Client: One glutamate on this target, mannose-1-phosphate guanylyltransferase from an unclassified Sarcina, has three antibody side chains gathered around it. What holds it?

The target, possibly a single domain, is MNNKRDRQKQLKYIELKTGWNDNGPAWIGFVRESHSGRMVYFNNHAFIRHSGEYSNYIDVESQEEYWISGVKKNGEDRHWAGGGIITIDKKAVNLYLSITGMKELPKSRYRIESIKDVFPVERINGVLNGKNIASKKENI

My starting Fv is VH: EVQLQQSGAELVKPGASVKLSCTSSGFTSNGYSFQWVKQRPEEGLEWIGRINIEHRLTKYDPKFQGKATITVDTSSNTAYLQLNSLTSEDTALYYCTRILLIGGVIFEYWGQGTLVTVSA VL: DIQMTQSPASLSASVGETVTITCRASGNVNGFLSWFQQKQGKSPQLLVYSTSNRVDGVPSRFSGSGSGTQYSLKINSLQPEDFGTYYCQHGLRAPTTFGGGTKLEIK

Structure prediction before any mutation:
């Protein structure tokens, strides 16, 4: 079901865009995507794809802008002009080390936390697909 | 059940500053924002800005950059709006709002509004 | 930034009539559009969110529709309690601006 390739496709870098360069809170963890690919779910948040100058997703509940991408093999997921700790889900550490080739995570750049797999699909589907069209409720 | 209680009316002189408060009671959740809305007499609603309570991230309408400062005290569930360098254009009713999504149902809450009157 | 153009600015109608209020966004808001009702002397109240979802307790005579940049609120069979001012607001990204409002008055 979730072989290594499937898990690697689910592993994302998620950064809250604060407007203070690329120093916002950031995470590495496993996401769920909607069938259409328009929605990403992570850590009890739902994001919809959009075109922003520095962002490609918006949190549909807070309206905050995010950058969400696949993880980079060189471990430089945060933009070079930014800094700050990346919170990595404990479940993702071994896969991330394998992808990047690192022996261990530098404490200067990473914090390990257990991130609950809370993907609010039903909650958000009710918000986004509240039109009386049953097929839209199934996109998530 | 969720209520937003705003501070009382303000009568202030031009050039002064004022700080309005909005306290949320009842059920709350992470990840939502407090928002502030201005309504001048006989006019429409203007979105001022918001603060994300989880990260204290603020966003403002460009018209309010430098005029408004939004802060929050998460321990008391209180949001603040500070208005600087007041002029007669700032005479208005100021609302705070919150949006909560619980169990697939959206809830929106508005405070009662705080009247700010700028008069010499 | 996305600007909301709401029309008409005012509207006179009789009880029992059907009216439609429109909002046009300067950019695609992806269905993140809400409608509010404000009665004189009261705080605004959310009627419809995400284009067409009525808040619990809002009568079925209120219906929202639209997509992309074009959105409408339709009120069938107006009742006396429906008179007031209506606003749209997009919720896509900050600044989440309001339309200019539509004052609905009894004829």
């Amino acid at each position: 079901m979730n072989n290594k390739r499937d898990r690697q496709k689910q592993l994302k870098y998620i950064e809250l865009k604060t407007g203070w360069n690329d120093n916002g809170p950031a995470w590495i963890g496993f996401v769920r995507e909607s069938h259409s690919g328009r929605m990403v779910y992570f850590n009890n948040h739902a994001f919809i794809r959009h075109s922003g100058e520095y962002s490609n997703y918006i949190d549909v509940e807070s309206q905050e802008e995010y950058w969400i991408s696949g993880v980079k093999k060189n471990g430089e997921d945060r933009h070079w002009a930014g800094g700050g700790i990346i919170t990595i889900d404990k479940k993702a550490v071994n896969l991330y080390l394998s992808i990047t080739g690192m022996k261990e995570l530098p404490k200067s750049r990473y914090r390990i936390e257990s991130i609950k797999d809370v993907f609010p699909v039903e909650r958000i589907n009710g918000v986004l697909n509240g039109k009386n069209i049953a097929s839209k409720k199934e996109n998530i | 059940e969720v209520q937003l209680q705003q501070s009382g009316a303000e009568l202030v002189k031009p050039g002064a500053s004022v700080k309005l408060s909005c306290t949320s009671s009842g059920f709350t959740s992470n990840g939502y924002s407090f928002q502030w809305v201005k309504q001048r007499p006989e006019e429409g609603l203007e979105w001022i800005g918001r603060i994300n309570i989880e990260h204290r991230l603020t966003k403002y309408d460009p018209k309010f950059q430098g005029k408004a400062t939004i802060t929050v005290d998460t321990s008391s569930n209180t949001a603040y709006l500070q208005l600087n360098s007041l002029t007669s254009e700032d005479t208005a009713l100021y609302y705070c709002t919150r949006i909560l999504l619980i169990g697939g149902v959206i809830f929106e809450y508005w405070g009662q509004g705080t009247l700010v009157t700028v008069s010499a | 930034d996305i600007q909301m153009t709401q029309s008409p600015a005012s509207l006179s109608a009789s009880v029992g009539e059907t009216v439609t209020i429109t909002c046009r966004a300067s950019g695609n808001v992806n269905g993140f559009l809400s409608w509010f009702q404000q009665k004189q002397g009261k705080s605004p109240q959310l009627l419809v969110y995400s284009t067409s979802n009525r808040v619990d307790g809002v009568p079925s005579r209120f219906s929202g529709s639209g997509s992309g940049t074009q959105y409408s609120l339709k009120i069938n069979s107006l009742q006396p309690e429906d008179f007031g001012t209506y606003y749209c607001q997009h919720g896509l990204r900050a600044p989440t601006t309001f339309g200019g409002g539509t004052k609905l008055e009894i004829k």

Consultant: That is target E64, which forms a salt bridge with VH R50 and lies against VH N52 and L57. Numbering is sequential along each chain, and residues without a VH or VL label are the target's. Structures and binding effects here are all computed, not measured. Each mutant is built on and compared with the incumbent, the best design so far.

Client: What does VH N52H+I99R do?

Consultant: It is predicted to weaken binding greatly. VH N52, in CDR-H2, rests against E64, while VH I99, in CDR-H3, has no steady contact. The mutant has no reliable pose, so neither mutation can be singled out.

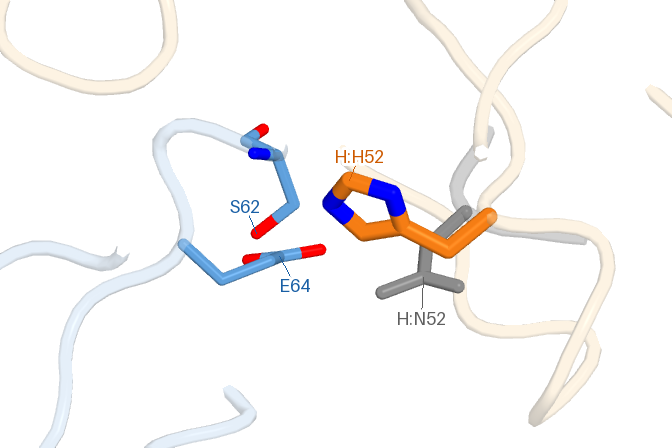
VH N52H near S62 and E64, with the old side chain gray, the new one orange and target residues blue. These views use one predicted model apiece and draw its polar contacts as dashes; the text goes by what most predictions agree on, which may be fewer bonds.

Client: And VH N52Q alone?

Consultant: Predicted affinity is lower. Glutamine keeps the amide but adds a carbon, which may be too much reach beside E64. With the pose again uncertain, that is only an inference.

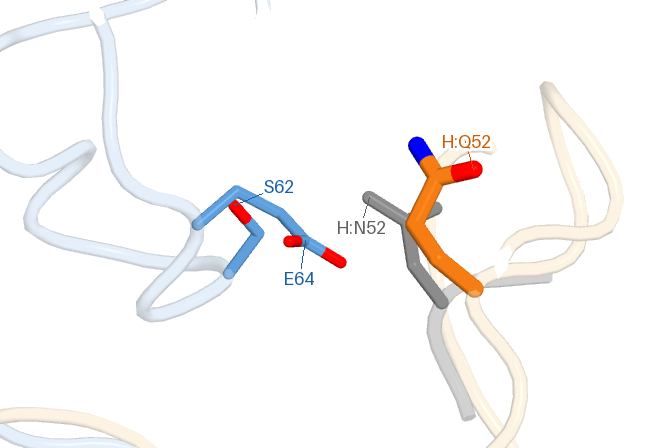
VH N52Q with target S62 and E64.

Client: How does VL N30D fare?

Consultant: It is far superior by the score and becomes the incumbent. The CDR-L1 asparagine has no lasting contact, whereas aspartate forms a salt bridge with R38 and both hydrogen-bonds to and touches H50. The pose also shifts: VH N52 gains hydrogen bonds to E64 and the S62 backbone, and VH I106 meets V127. The benefit may therefore be spread across the interface.

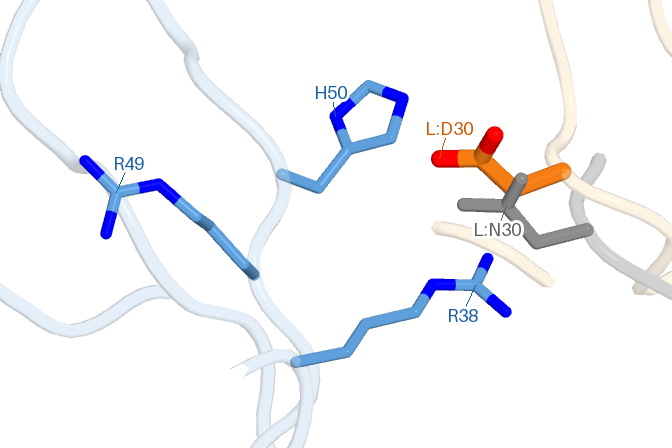
VL N30D with target R38, R49 and H50.

Client: What about VL R93Y+A94S?

Consultant: The score is essentially unchanged, so the incumbent stays. In CDR-L3, tyrosine gives up arginine's salt bridge to E65 and hydrogen bond to H50, but lies against H50 and I58. Serine, like alanine, only grazes Q63. VH K59 switches its salt bridge from E64 to E65, perhaps compensating.

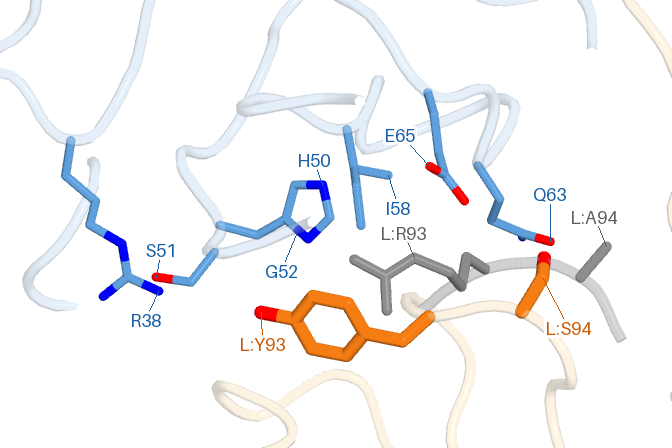
VL R93Y+A94S with target R38, H50, S51, G52, I58, Q63 and E65.

Client: And VL F32G+G91R?

Consultant: The calculation strongly disfavors it. In the incumbent, VL F32 covers the hydrophobic I48 and V60, and the VL G91 backbone hydrogen-bonds to Q63. Removing the ring or crowding in an arginine could each hurt, but the mutant has no dependable pose to inspect.

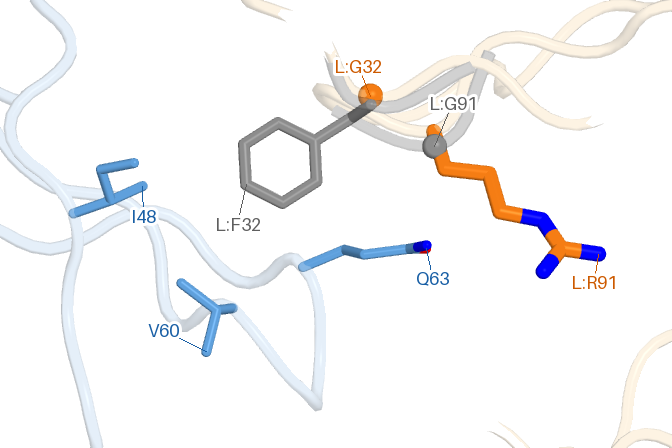
VL F32G+G91R laid onto the earlier design's pose, with target I48, V60 and Q63.

Client: What happens with VL N53Y?

Consultant: It is computed to be unfavorable. This CDR-L2 asparagine hydrogen-bonds to the V127 backbone; tyrosine leans on K136 instead. The pose moves, and the hydrogen bonds from VH N52 to S62 and from VL D30 to H50 disappear. A small amide seems to suit this spot better.

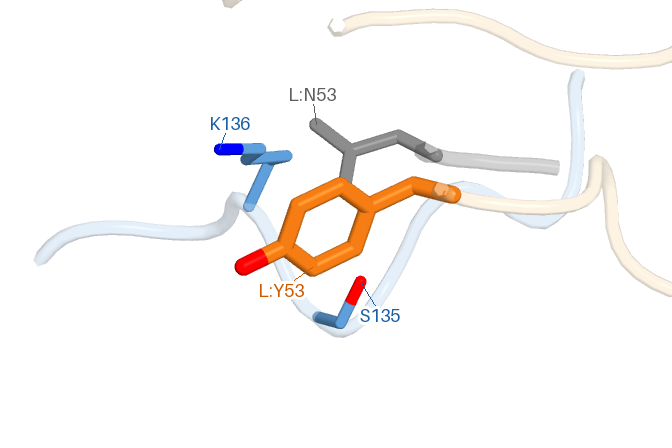
VL N53Y with target S135 and K136, the old binder laid onto the new pose.

Client: How about VH H55Y+VL R93G?

Consultant: This mutant is inferior by the score. In CDR-H2, tyrosine keeps histidine's contacts with L16 and W27 and adds P25. Glycine trades arginine's contacts with H50, I58 and E65 for a backbone hydrogen bond to Q63. CDR-H2 also loses hydrogen bonds to S62 and H45. Stripping the VL side chain is a plausible cause, though it is not isolated.

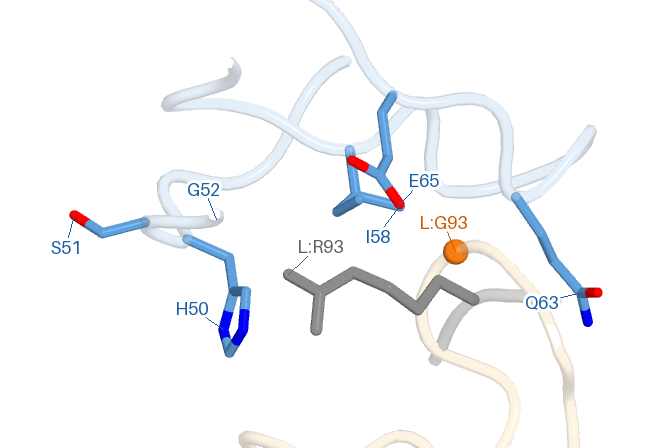
VL R93G with target H50, S51, G52, I58, Q63 and E65.

Client: What does VH I99R do by itself?

Consultant: It is predicted to strengthen binding and is carried forward. Isoleucine makes no steady contact, and arginine only brushes V60, E61 and Q63, so the contacts explain little. A positive charge near the acidic E61 may help. This casts suspicion on VH N52H in the earlier pair, although the background now differs.

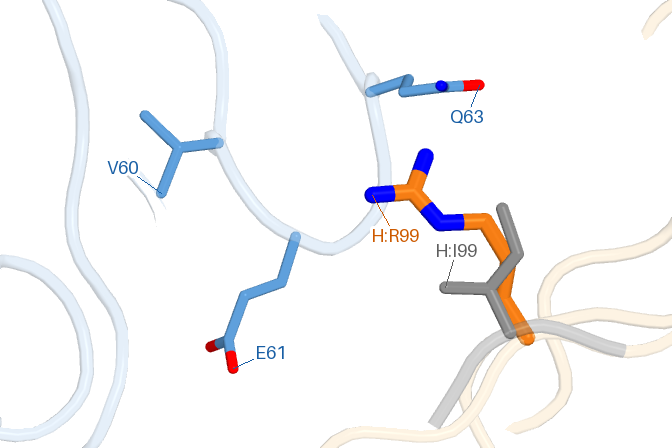
VH I99R with target V60, E61 and Q63.

Client: And VH L101V+I102V?

Consultant: Predicted affinity is higher, making this the incumbent. In CDR-H3, VH V101 retains leucine's contacts with R123 and V127 and adds E61, while VH 102 has no steady contact either way. The shorter side chain may nestle better, but the credit belongs to the pair, and VH R50 loses its hold on Q63.

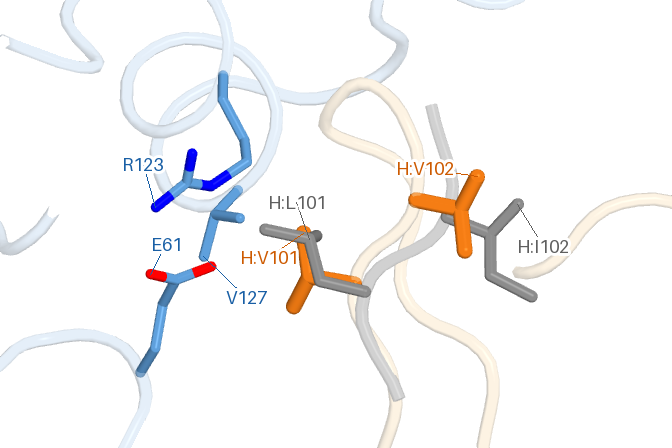
VH L101V+I102V with target E61, R123 and V127.

Client: What about VL D30N+L92I?

Consultant: The calculation has no real preference, and neither mutation is kept. In this incumbent, VL D30 simply rests on H50; asparagine hydrogen-bonds to R38 instead. Isoleucine covers H50 and I58 just as leucine does. The negative charge thus looks dispensable in this setting, despite the earlier gain.

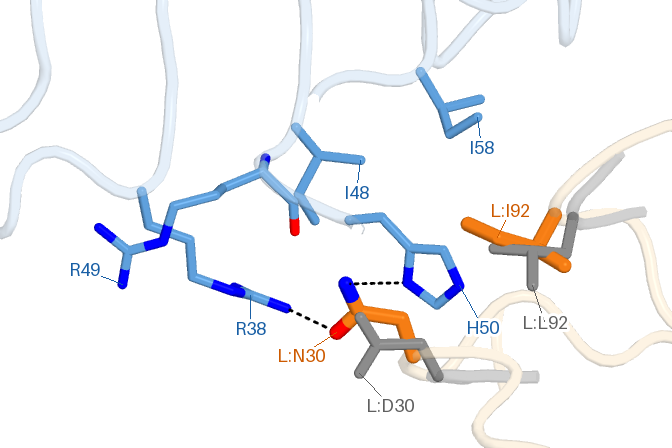
VL D30N+L92I with target R38, I48, R49, H50 and I58.

Client: How does VL N53D compare?

Consultant: It is far inferior by the score. Asparagine now sits against G130, whereas aspartate hardly reaches K136. The pose shifts, and despite new hydrogen bonds elsewhere, VH N52 loses its bond to E64, VH L57 leaves E64 and VH V101 leaves R123. Since tyrosine is also disfavored, both size and charge probably matter here.

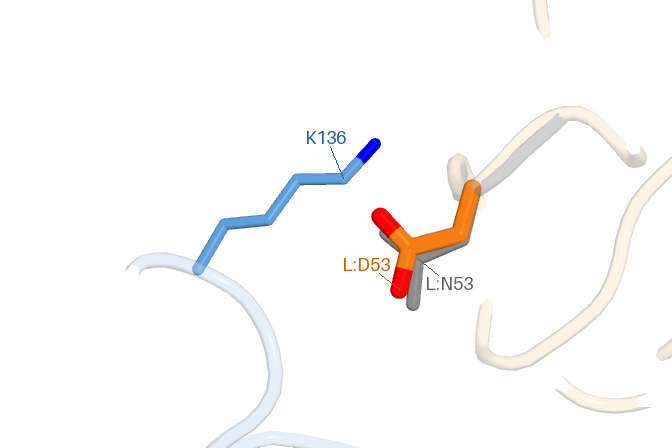
VL N53D with target K136, the old binder laid onto the new pose.

Client: And VL G91S?

Consultant: It is computed to be neutral and is not adopted. Glycine's backbone hydrogen bond to Q63 gives way to a glancing contact, suggesting that the bond is expendable and a small side chain fits.

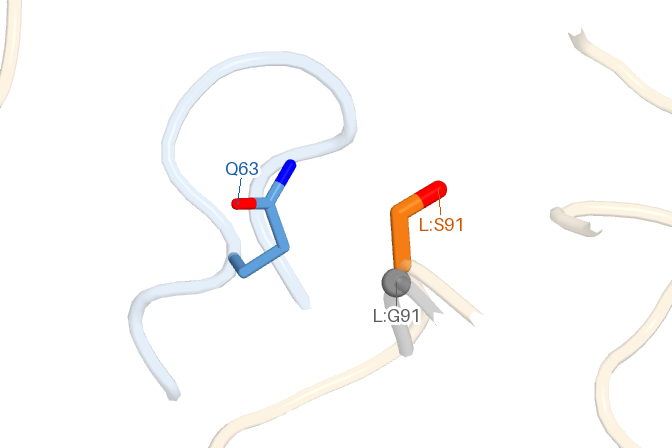
VL G91S with target Q63.

Client: What does VL D56N change?

Consultant: Predicted affinity stays about level, and the incumbent stands. The CDR-L2 aspartate only skims K131, and asparagine has no steady partner. A charge at the rim apparently contributes little.

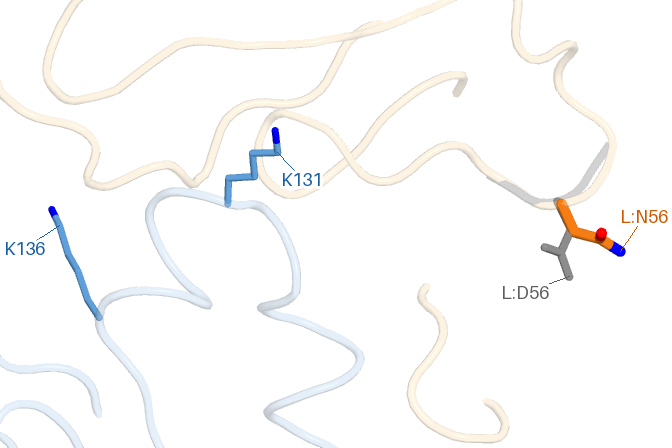
VL D56N with target K131 and K136.

Client: What about VH N52R?

Consultant: It is disfavored by the calculation. Asparagine hydrogen-bonds to E64; arginine makes salt bridges with D59 and E64 and hydrogen bonds to H45 and S62, yet VH L57 loses its contact with E64. The added contacts do not explain the result. As with glutamine and perhaps histidine, a larger side chain may fit poorly.

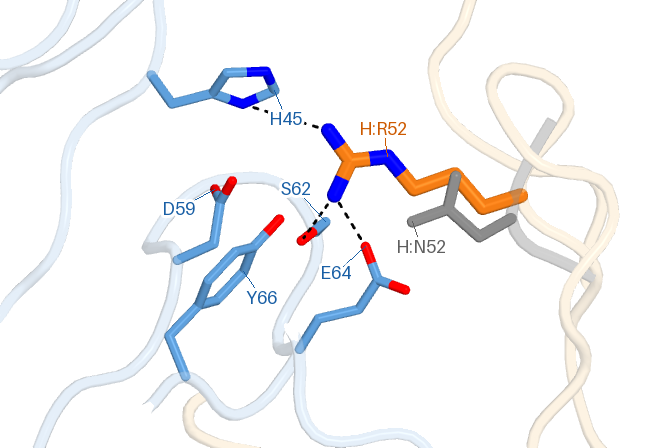
VH N52R with target H45, D59, S62, E64 and Y66.

Client: And VH Y32F?

Consultant: The score hardly moves, so tyrosine stays. Either CDR-H1 ring lies against E61, and phenylalanine also touches S62. The hydroxyl appears unnecessary.

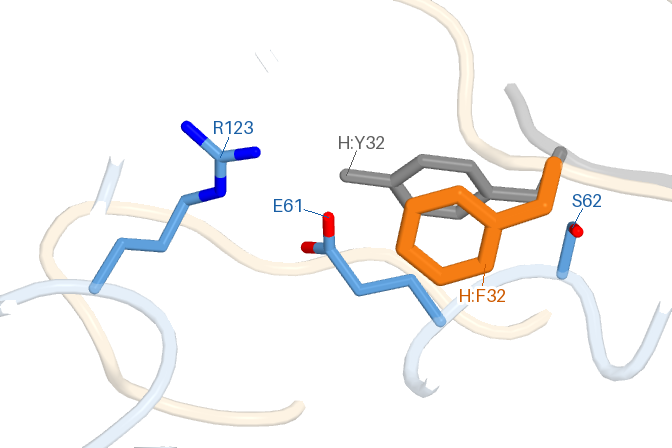
VH Y32F with target E61, S62 and R123.

Client: Which design comes out best overall?

Consultant: The one carrying VH I99R+L101V+I102V and VL N30D. Its predicted affinity is much higher than the start's, with moderate confidence in the modelled interface.

Its sequence is VH: EVQLQQSGAELVKPGASVKLSCTSSGFTSNGYSFQWVKQRPEEGLEWIGRINIEHRLTKYDPKFQGKATITVDTSSNTAYLQLNSLTSEDTALYYCTRRLVVGGVIFEYWGQGTLVTVSA VL: DIQMTQSPASLSASVGETVTITCRASGNVDGFLSWFQQKQGKSPQLLVYSTSNRVDGVPSRFSGSGSGTQYSLKINSLQPEDFGTYYCQHGLRAPTTFGGGTKLEIK

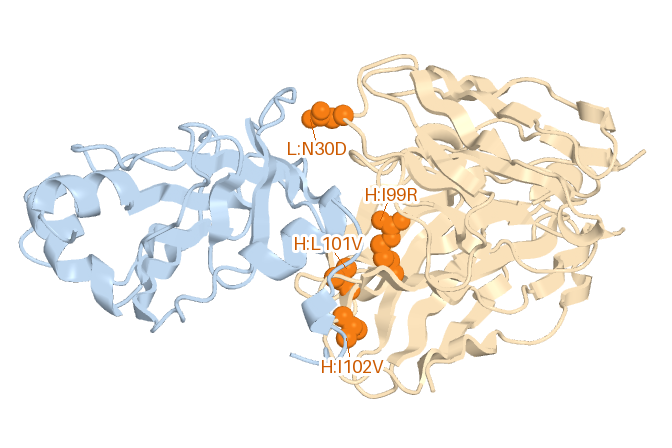
The whole final complex, target pale blue and binder pale orange, with side chains that differ from the start as orange spheres.

Client: So what does this target want from a binder?

Consultant: The predictions favor meeting E64 with a positive VH R50 and a compact amide at VH 52, while VH H55 and L57 cover the patch around L16. They favor arginine at VH 99 near E61, valines at VH 101 and 102 as a pair, and a ring at VH 32. In the model, VL F32 covers I48, V60 and L128, and a branched hydrophobic residue at VL 92 covers I58. VL 30 suits aspartate near R38 and H50, though asparagine serves later alongside VL L92I. VL 53 favors its small neutral amide, and VL 91 accepts glycine or serine.

The calculations argue against enlarging VH 52 or putting tyrosine or aspartate at VL 53. Glycine at VL 32 or 93 and arginine at VL 91 also deserve caution, though each is disfavored only as part of a pair.